Editing a minibinder against a sugar N-acetyltransferase

The target is UDP-4-amino-4,6-dideoxy-N-acetyl-beta-L-altrosamine N-acetyltransferase from uncultured Thermosynechococcus sp.

Target sequence: YHFIQRLVESQRDFYYLLYSREQAIGVLYLNRVDFRNCNAYFGIYANPEERIHRAGVLLEKAALHLAFDIAQLHTLKLEVIEDNERVLNFHRRMGFQEEGRLREFVFKDNQWKDVVVMGMIKQV

Starting binder: SDDEEILPLPPRNQRIFRLFQEVRRRFRDDSGENRRLLPRLRELFLRLAAAYFRNGPDDDDEEVRRIRRQLFDVFRRFPIDQELLDRIFR

Co-folded model of the target and the binder:
């Protein structure tokens, strides 16, 4: 459990609330931030207590702004299990491109499945 | 767009969220009970974040203390180092 303690105290993981009109839209975060090479992974979690129209779009747009405009990162990455076509298509529509696969990386539904790595490079 | 704000989570709230992410990674495909507990942790975490910004970053606020106790009670159902857990929620 010392491993968990070190991760909880990390200075490479940053967490933010997206707030609008007195309502929490959800959380967005950057993980494994590399300040030397200006890259990170990211994630979003919509507020489960409110059915907010286009919450995922709002959160991802905020995360892109945070990553590229505020934090001045160059590259942003995410990972999606191969069978989650809805999430894969969502990130494609937001401008992410598939960059690779971690073959048979997770065990789910009694079978080994790939994890798709998607990325976005800062636009000038 | 108009009234949207990106607000950094208070340090204690960030530590709780990091713990949640690690628990989710470690116990994702464990038992059906863990799968039921993980959505509850997510819900409580988001309520805590909202409470901090609604009521101010005050750890003595009644709503904040209540939600932290609920988070502690759910987290301790996972095989987590109890000293670590106590330190985070102290």
């Amino acid at each position: 459990y010392h491993f968990i303690q070190r991760l909880v105290e990390s200075q490479r993981d940053f967490y933010y609330l997206l707030y609008s009109r007195e309502q929490a839209i959800g959380v967005l975060y950057l993980n494994r931030v590399d300040f030397r090479n200006c890259n990170a992974y990211f994630g979003i979690y919509a507020n489960p207590e409110e059915r907010i129209h286009r919450a995922g779009v709002l959160l991802e747009k905020a995360a892109l702004h945070l990553a590229f405009d505020i934090a001045q990162l160059h590259t942003l990455k995410l990972e999606v299990i191969e069978d989650n076509e809805r999430v894969l298509n969502f990130h494609r529509r937001m401008g992410f491109q598939e960059e690779g696969r971690l073959r048979e990386f997770v065990f789910k539904d009694n079978q080994w499945k790939d994890v798709v790595v998607m990325g976005m490079i800062k636009q000038v | 767009s108009d009234d949207e704000e990106i607000l950094p989570l208070p340090p204690r709230n960030q530590r709780i969220f990091r713990l949640f992410q690690e628990v989710r990674r470690r116990f994702r495909d464990d038992s059906g009970e863990n799968r039921r507990l993980l959505p509850r942790l997510r819900e409580l975490f988001l309520r805590l974040a909202a409470a901090y910004f609604r009521n101010g970053p005050d750890d003595d606020d009644e709503e904040v203390r209540r939600i932290r106790r609920q988070l502690f009670d759910v987290f301790r159902r996972f095989p987590i180092d109890q000293e670590l857990l106590d330190r985070i929620f102290r």

All structures and binding effects here are computed rather than measured, and could be mistaken.

Q: In the binder, Leu7 pairs with target Leu17 and touches Tyr19, Arg18 and Arg24 hydrogen-bond to target Val8 and Tyr45, and Pro79 has no lasting contact. Do Leu7Trp, Arg18Trp, Arg24Leu and Pro79Met cost any predicted binding?

A: Yes, predicted binding falls, and the starting design stays. No reliable pose emerges. Two bulky tryptophans may crowd the interface, while both arginines' hydrogen bonds are given up.

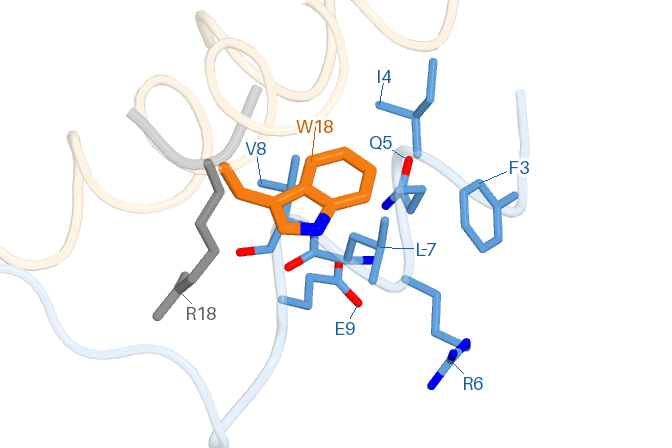
Arg18Trp overlaid on the earlier pose near target Leu7 and Val8, with the old side chain gray, the new orange and the target blue. Dashes in these pictures mark polar contacts in a single prediction; only those that persist from model to model count as bonds in the text.

Q: Binder Glu4 grazes target Leu18, Glu5 pairs with target Tyr19, Gln21 hydrogen-bonds to target Tyr15, and Leu46 touches target Val27 and Pro48. After Glu4Leu, Glu5Gln, Gln21Arg and Leu46Phe, does predicted binding go down?

A: No, it rises greatly, and all four edits carry forward. Leu4 rests on target Leu18, Gln5 keeps the backbone pairing, and Arg21 adds a hydrogen bond to target Tyr29. Phe46 spreads across target Leu17, Gly26, Val27 and Tyr45 through Pro48. Its broad ring probably fills this patch better, though the edits share the credit.

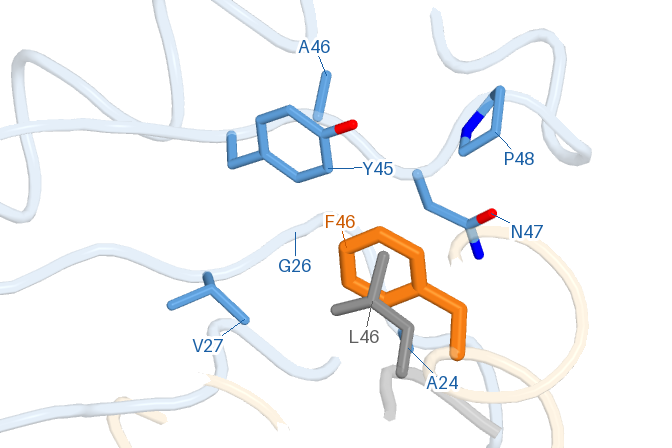
Leu46Phe beside target Gly26, Val27 and Pro48.

Q: Besides Phe46 in its patch, binder Leu4, Pro8 and Leu84 touch target Leu18, Tyr16 and Ile4, respectively. Gain, loss or no change from Leu4Gln, Pro8Thr, Phe46His and Leu84Lys?

A: A large predicted loss, with no dependable pose. Four nonpolar contacts receive more polar side chains, which probably resist being shielded from water.

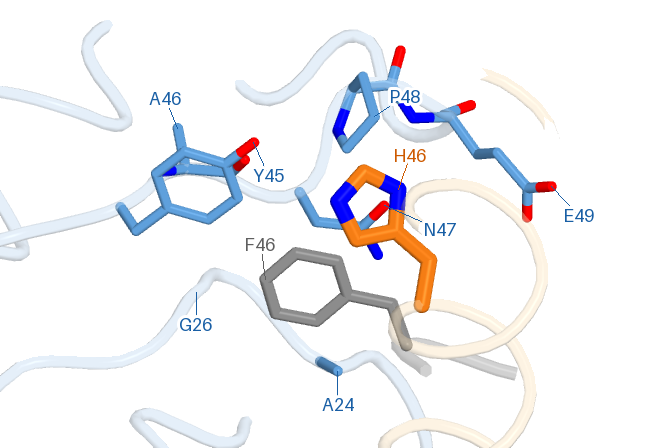
Phe46His overlaid on the earlier pose near target Gly26 and Pro48.

Q: Binder Pro39 in helix 2 has no lasting target contact, while Phe53 lies against target Leu17 and Tyr19. Weaker or stronger: the binder with Pro39Ala and Phe53Leu?

A: Stronger, by prediction, and this becomes the best design so far. Leu53 keeps both contacts and adds target Glu22 and Ala24, while Ala39 stays off the target. Leucine may fit more snugly, or alanine may steady the helix.

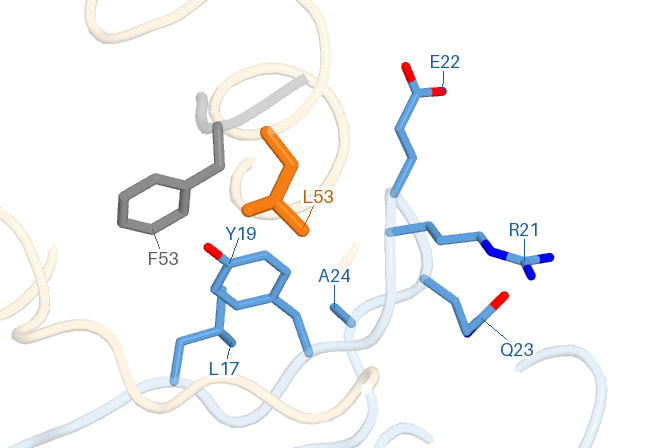
Phe53Leu beside target Leu17, Tyr19, Glu22 and Ala24.

Q: Binder Leu7, on the paired strand, touches target Tyr19, and Phe45 touches target Val27. What is the expected outcome of Leu7Phe and Phe45Ile relative to the best design so far?

A: Binding is likely much impaired, and the pose is uncertain. Both residues remain hydrophobic, so shape may matter: a ring could crowd the strand, and isoleucine could fall short of target Val27.

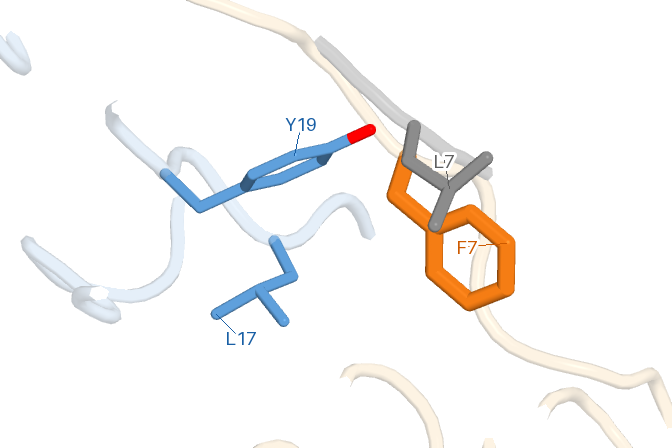
Leu7Phe beside target Leu17 and Tyr19.

Q: Binder Phe46 covers target Gly26, Val27 and Tyr45 through Pro48, while Ile88 grazes target Val8. Do Phe46Leu and Ile88Met cost any binding?

A: Yes, much predicted binding is lost. Met88 settles against target Val8, but Leu46 loses target Tyr45, Ala46 and Pro48, and binder Leu53 slips from target Glu22 and Ala24. Leucine seems too small to span the patch.

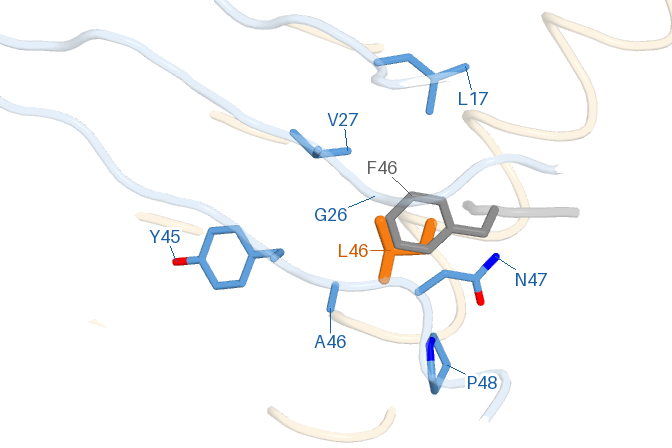
Phe46Leu beside target Gly26, Val27 and Asn47.

Q: Binder Pro8 touches target Tyr16, Arg18 hydrogen-bonds to the backbone of target Val8, Ser10 and Asp13, Phe46 fills its patch, and Asp81 touches target Tyr1. After Pro8Ser, Arg18Leu, Phe46His and Asp81Ala, does predicted binding drop?

A: Yes, it drops sharply, leaving no trustworthy pose. Leucine cannot make arginine's side-chain hydrogen bonds, and histidine may be too polar to replace phenylalanine.

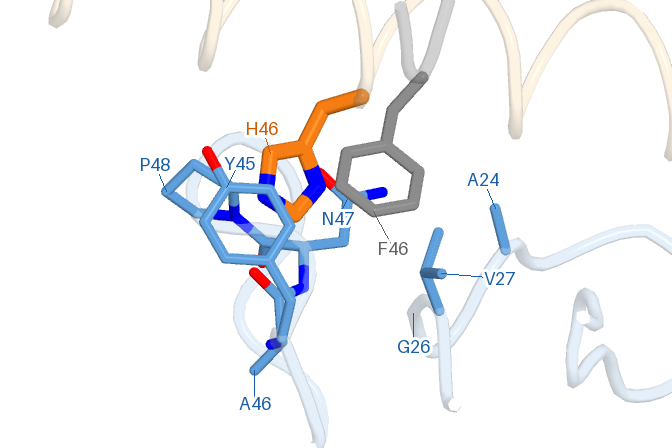
Phe46His beside target Val27, Tyr45 and Pro48.

Q: Along helix 2, binder Phe46 covers the patch around target Val27, and Leu53 touches target Leu17, Tyr19, Glu22 and Ala24. Gain, loss or no change from Phe46Leu and Leu53Asn?

A: A large predicted loss, without a clear pose. Shrinking one hydrophobic anchor and making the other polar probably loosens the helix from the target.

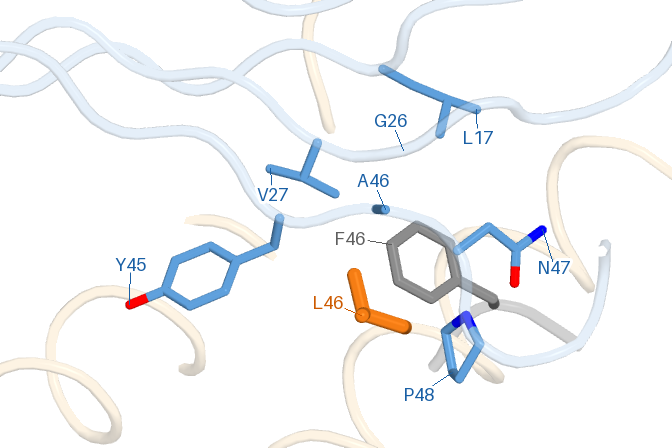
Phe46Leu beside target Leu17, Val27 and Pro48.

Q: Binder Arg42 touches target Tyr45 and Pro48 and hydrogen-bonds to the backbone of target Ala46, while Leu85 has no lasting contact. Weaker or stronger: the binder with Arg42Ala and Leu85Val?

A: Stronger in the model, and both edits are kept. Ala42 gives up the hydrogen bond but retains both packing contacts, and binder Phe46 regains target Leu17. A small side chain may let the helix settle closer. Val85 stays off the target but could contribute through the fold.

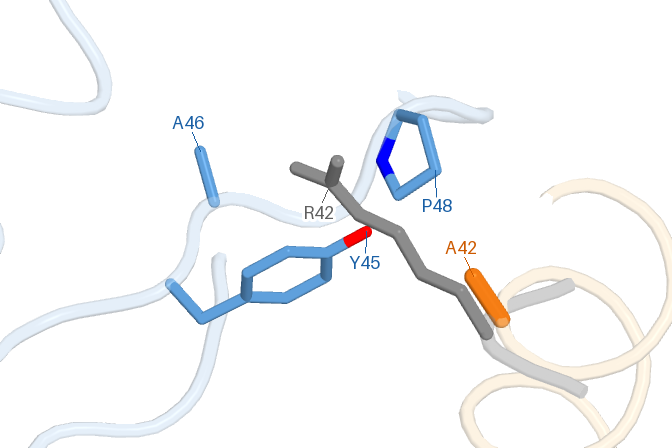
Arg42Ala beside target Tyr45, Ala46 and Pro48.

Q: Binder Leu9 pairs with target Tyr15 and touches Tyr16 and Leu17. Binder Phe20 touches target Tyr45, Asp29 grazes target Lys108, and Asp81 now lacks a lasting contact. What is expected of Leu9Phe, Phe20Gln, Asp29Glu and Asp81Gly?

A: Binding is likely far poorer, and no convincing pose is found. Phe9 may be too bulky beside the target's strand, while Gln20 removes an aromatic partner for target Tyr45.

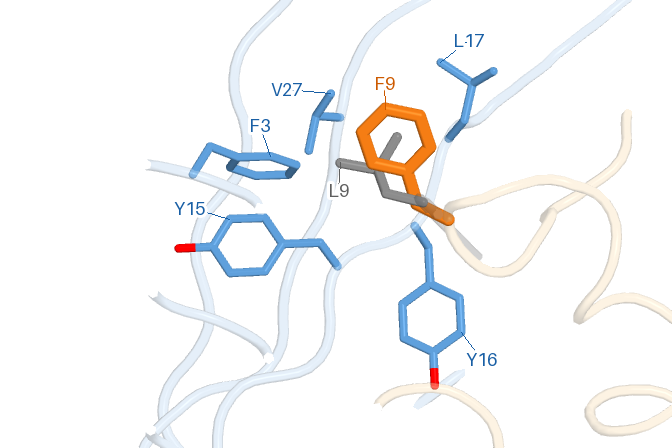
Leu9Phe beside target Tyr15, Tyr16 and Leu17.

Q: Binder Gln5 pairs with target Tyr19, Arg24 touches target Tyr45, Asp29 grazes target Lys108, and Glu43 sits near the like charge of target Glu49. Do Gln5Glu, Arg24Asn, Asp29Gly and Glu43Arg cost any binding?

A: No cost; predicted binding holds, but without a gain the edits are dropped. Glu5 keeps the backbone pairing, Arg43 removes the repulsion, and binder Arg47 forms a salt bridge with target Glu49. Asn24 only brushes target Tyr45, Gly29 lacks contact, and binder Leu4 leaves target Leu18. These effects may cancel, or each may matter little.

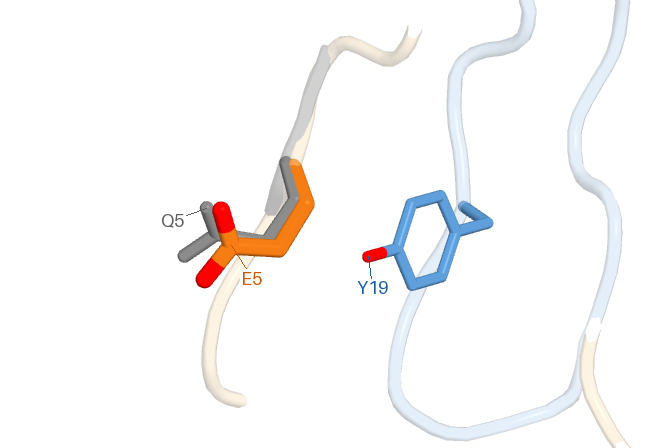
Gln5Glu beside target Tyr19.

Q: Binder Arg21 hydrogen-bonds to target Tyr15 and Asn31 and lies against Tyr29, while binder Phe46 occupies its patch. After Arg21Lys and Phe46Asn, does predicted binding go down?

A: Yes, steeply, and the pose is unresolved. Lysine keeps the charge but lacks arginine's flat, forked tip, and small, polar asparagine probably leaves the patch underfilled.

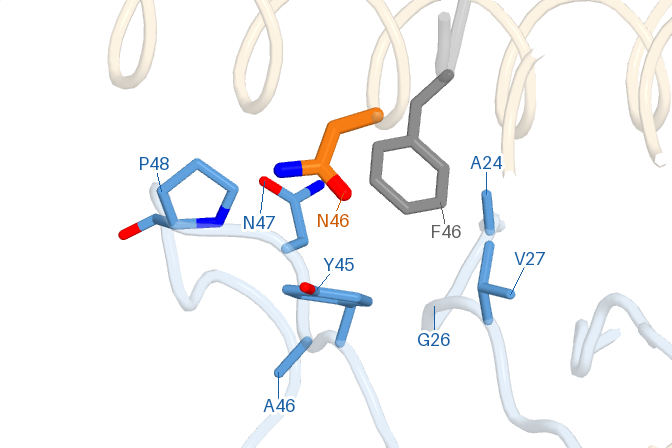
Phe46Asn beside target Gly26, Val27 and Pro48.

Q: Binder Leu7 touches target Tyr19, Phe17 nestles among target Tyr15, Val27, Tyr29 and Tyr45, Ala42 meets target Tyr45 and Pro48, and Glu43 meets target Glu49. Gain, loss or no change from Leu7Ala, Phe17Thr, Ala42Phe and Glu43Tyr?

A: A large predicted loss, with no reliable placement. The first two edits strip away hydrophobic surface, while the new rings may obstruct helix 2.

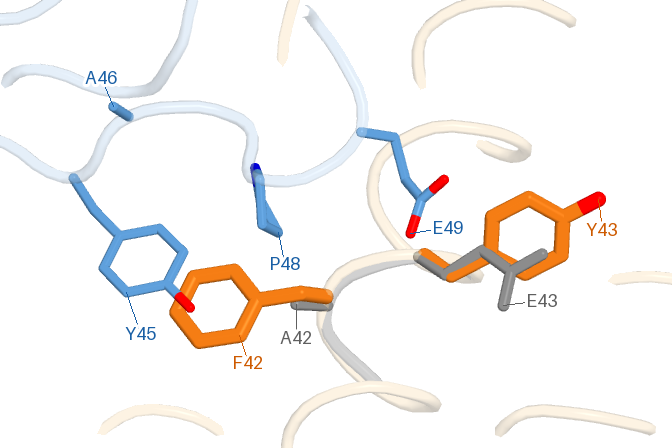
Ala42Phe and Glu43Tyr overlaid on the earlier pose near target Tyr45, Pro48 and Glu49.

Q: Binder Leu4 touches target Leu18, Arg21 bonds to target Tyr15 and Asn31, Phe46 covers its patch, and Leu53 meets target Leu17, Tyr19 and Glu22. Weaker or stronger with Leu4Glu, Arg21Gln, Phe46Leu and Leu53Phe?

A: Much weaker, by prediction, and without a credible pose. All four positions revert to their starting residues, which supports their value as a group without separating their roles.

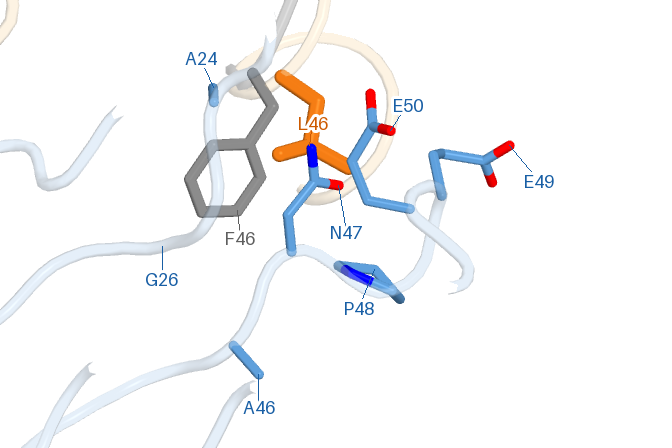
Phe46Leu overlaid on the earlier pose near target Gly26, Asn47 and Pro48.

Q: Binder Gln5 pairs with and leans on target Tyr19, and Phe46 spans target Leu17, Val27 and Pro48. What is the expected outcome of Gln5Trp and Phe46Leu?

A: Binding is likely much impaired, and the pose is doubtful. Tryptophan might disturb the strand, but Phe46Leu is the recurring suspect, having accompanied a large predicted loss each time.

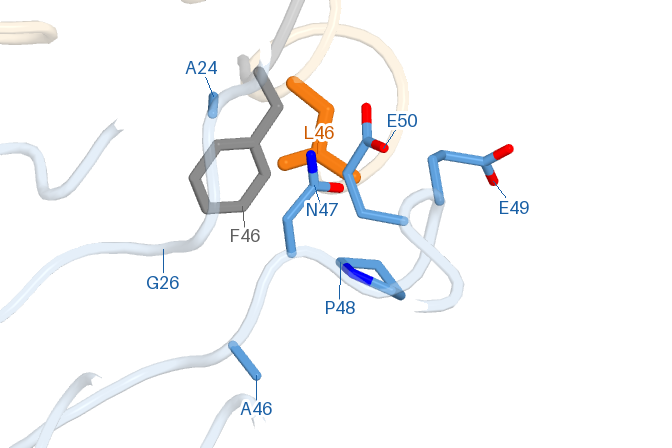
Phe46Leu overlaid on the earlier pose near target Gly26, Ala46 and Pro48.

Q: Binder Ile6 touches target Tyr16 and Ala62, Arg18 touches target Leu7 and Tyr15, Leu19 has no lasting contact, and Phe45 touches target Val27. Do Ile6Leu, Arg18His, Leu19Val and Phe45Ala cost any binding?

A: Yes, the predicted cost is large. Leu6 trades target Ala62 for Leu18 and Leu28, and His18 hydrogen-bonds to target Tyr15. Ala45 loses contact, and binder Phe17 parts from target Tyr29 and Tyr45. Removing the Phe45 ring may unsettle the packing around target Val27.

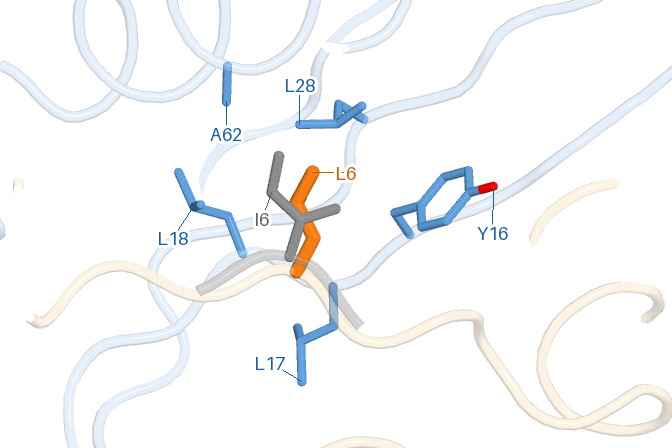
Ile6Leu beside target Tyr16, Leu18, Leu28 and Ala62.

The best design overall carries Glu4Leu, Glu5Gln, Gln21Arg, Pro39Ala, Arg42Ala, Leu46Phe, Phe53Leu and Leu85Val. It is predicted to bind far better than the start, with a confidently modelled interface.

Final binder: SDDLQILPLPPRNQRIFRLFREVRRRFRDDSGENRRLLARLAELFFRLAAAYLRNGPDDDDEEVRRIRRQLFDVFRRFPIDQELVDRIFR

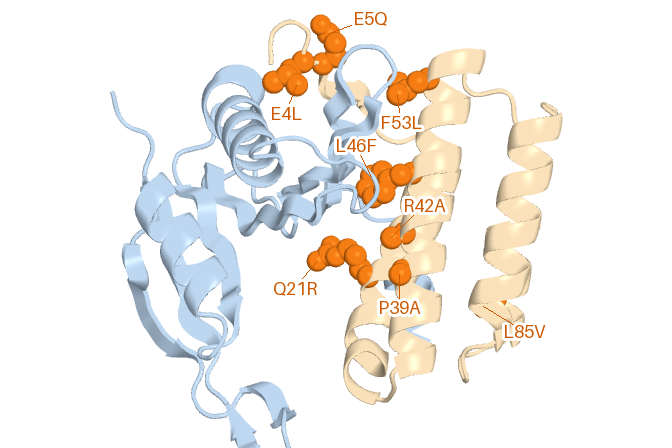
The final complex, with the target pale blue, the binder pale orange and side chains changed from the start as orange spheres.

The predictions favor a binder strand whose residues 5, 7 and 9 pair with target Tyr19, Leu17 and Tyr15, supported by nonpolar Leu4, Ile6, Leu7, Pro8 and Leu9. On the binder's helices, they favor phenylalanine at 46 most consistently, with rings at 17, 20 and 45 around target Val27 and Tyr45. They also favor arginine at 21 for target Tyr15, Tyr29 and Asn31, a small residue at 42, and leucine at 53 against target Leu17 and Tyr19.

Binder positions 24, 29 and 43 appear more tolerant. The predictions argue against smaller or polar replacements for the hydrophobic anchors, rings at 7 or 9, and giving up Arg18. Because edits always came in groups, each single-position preference remains an inference.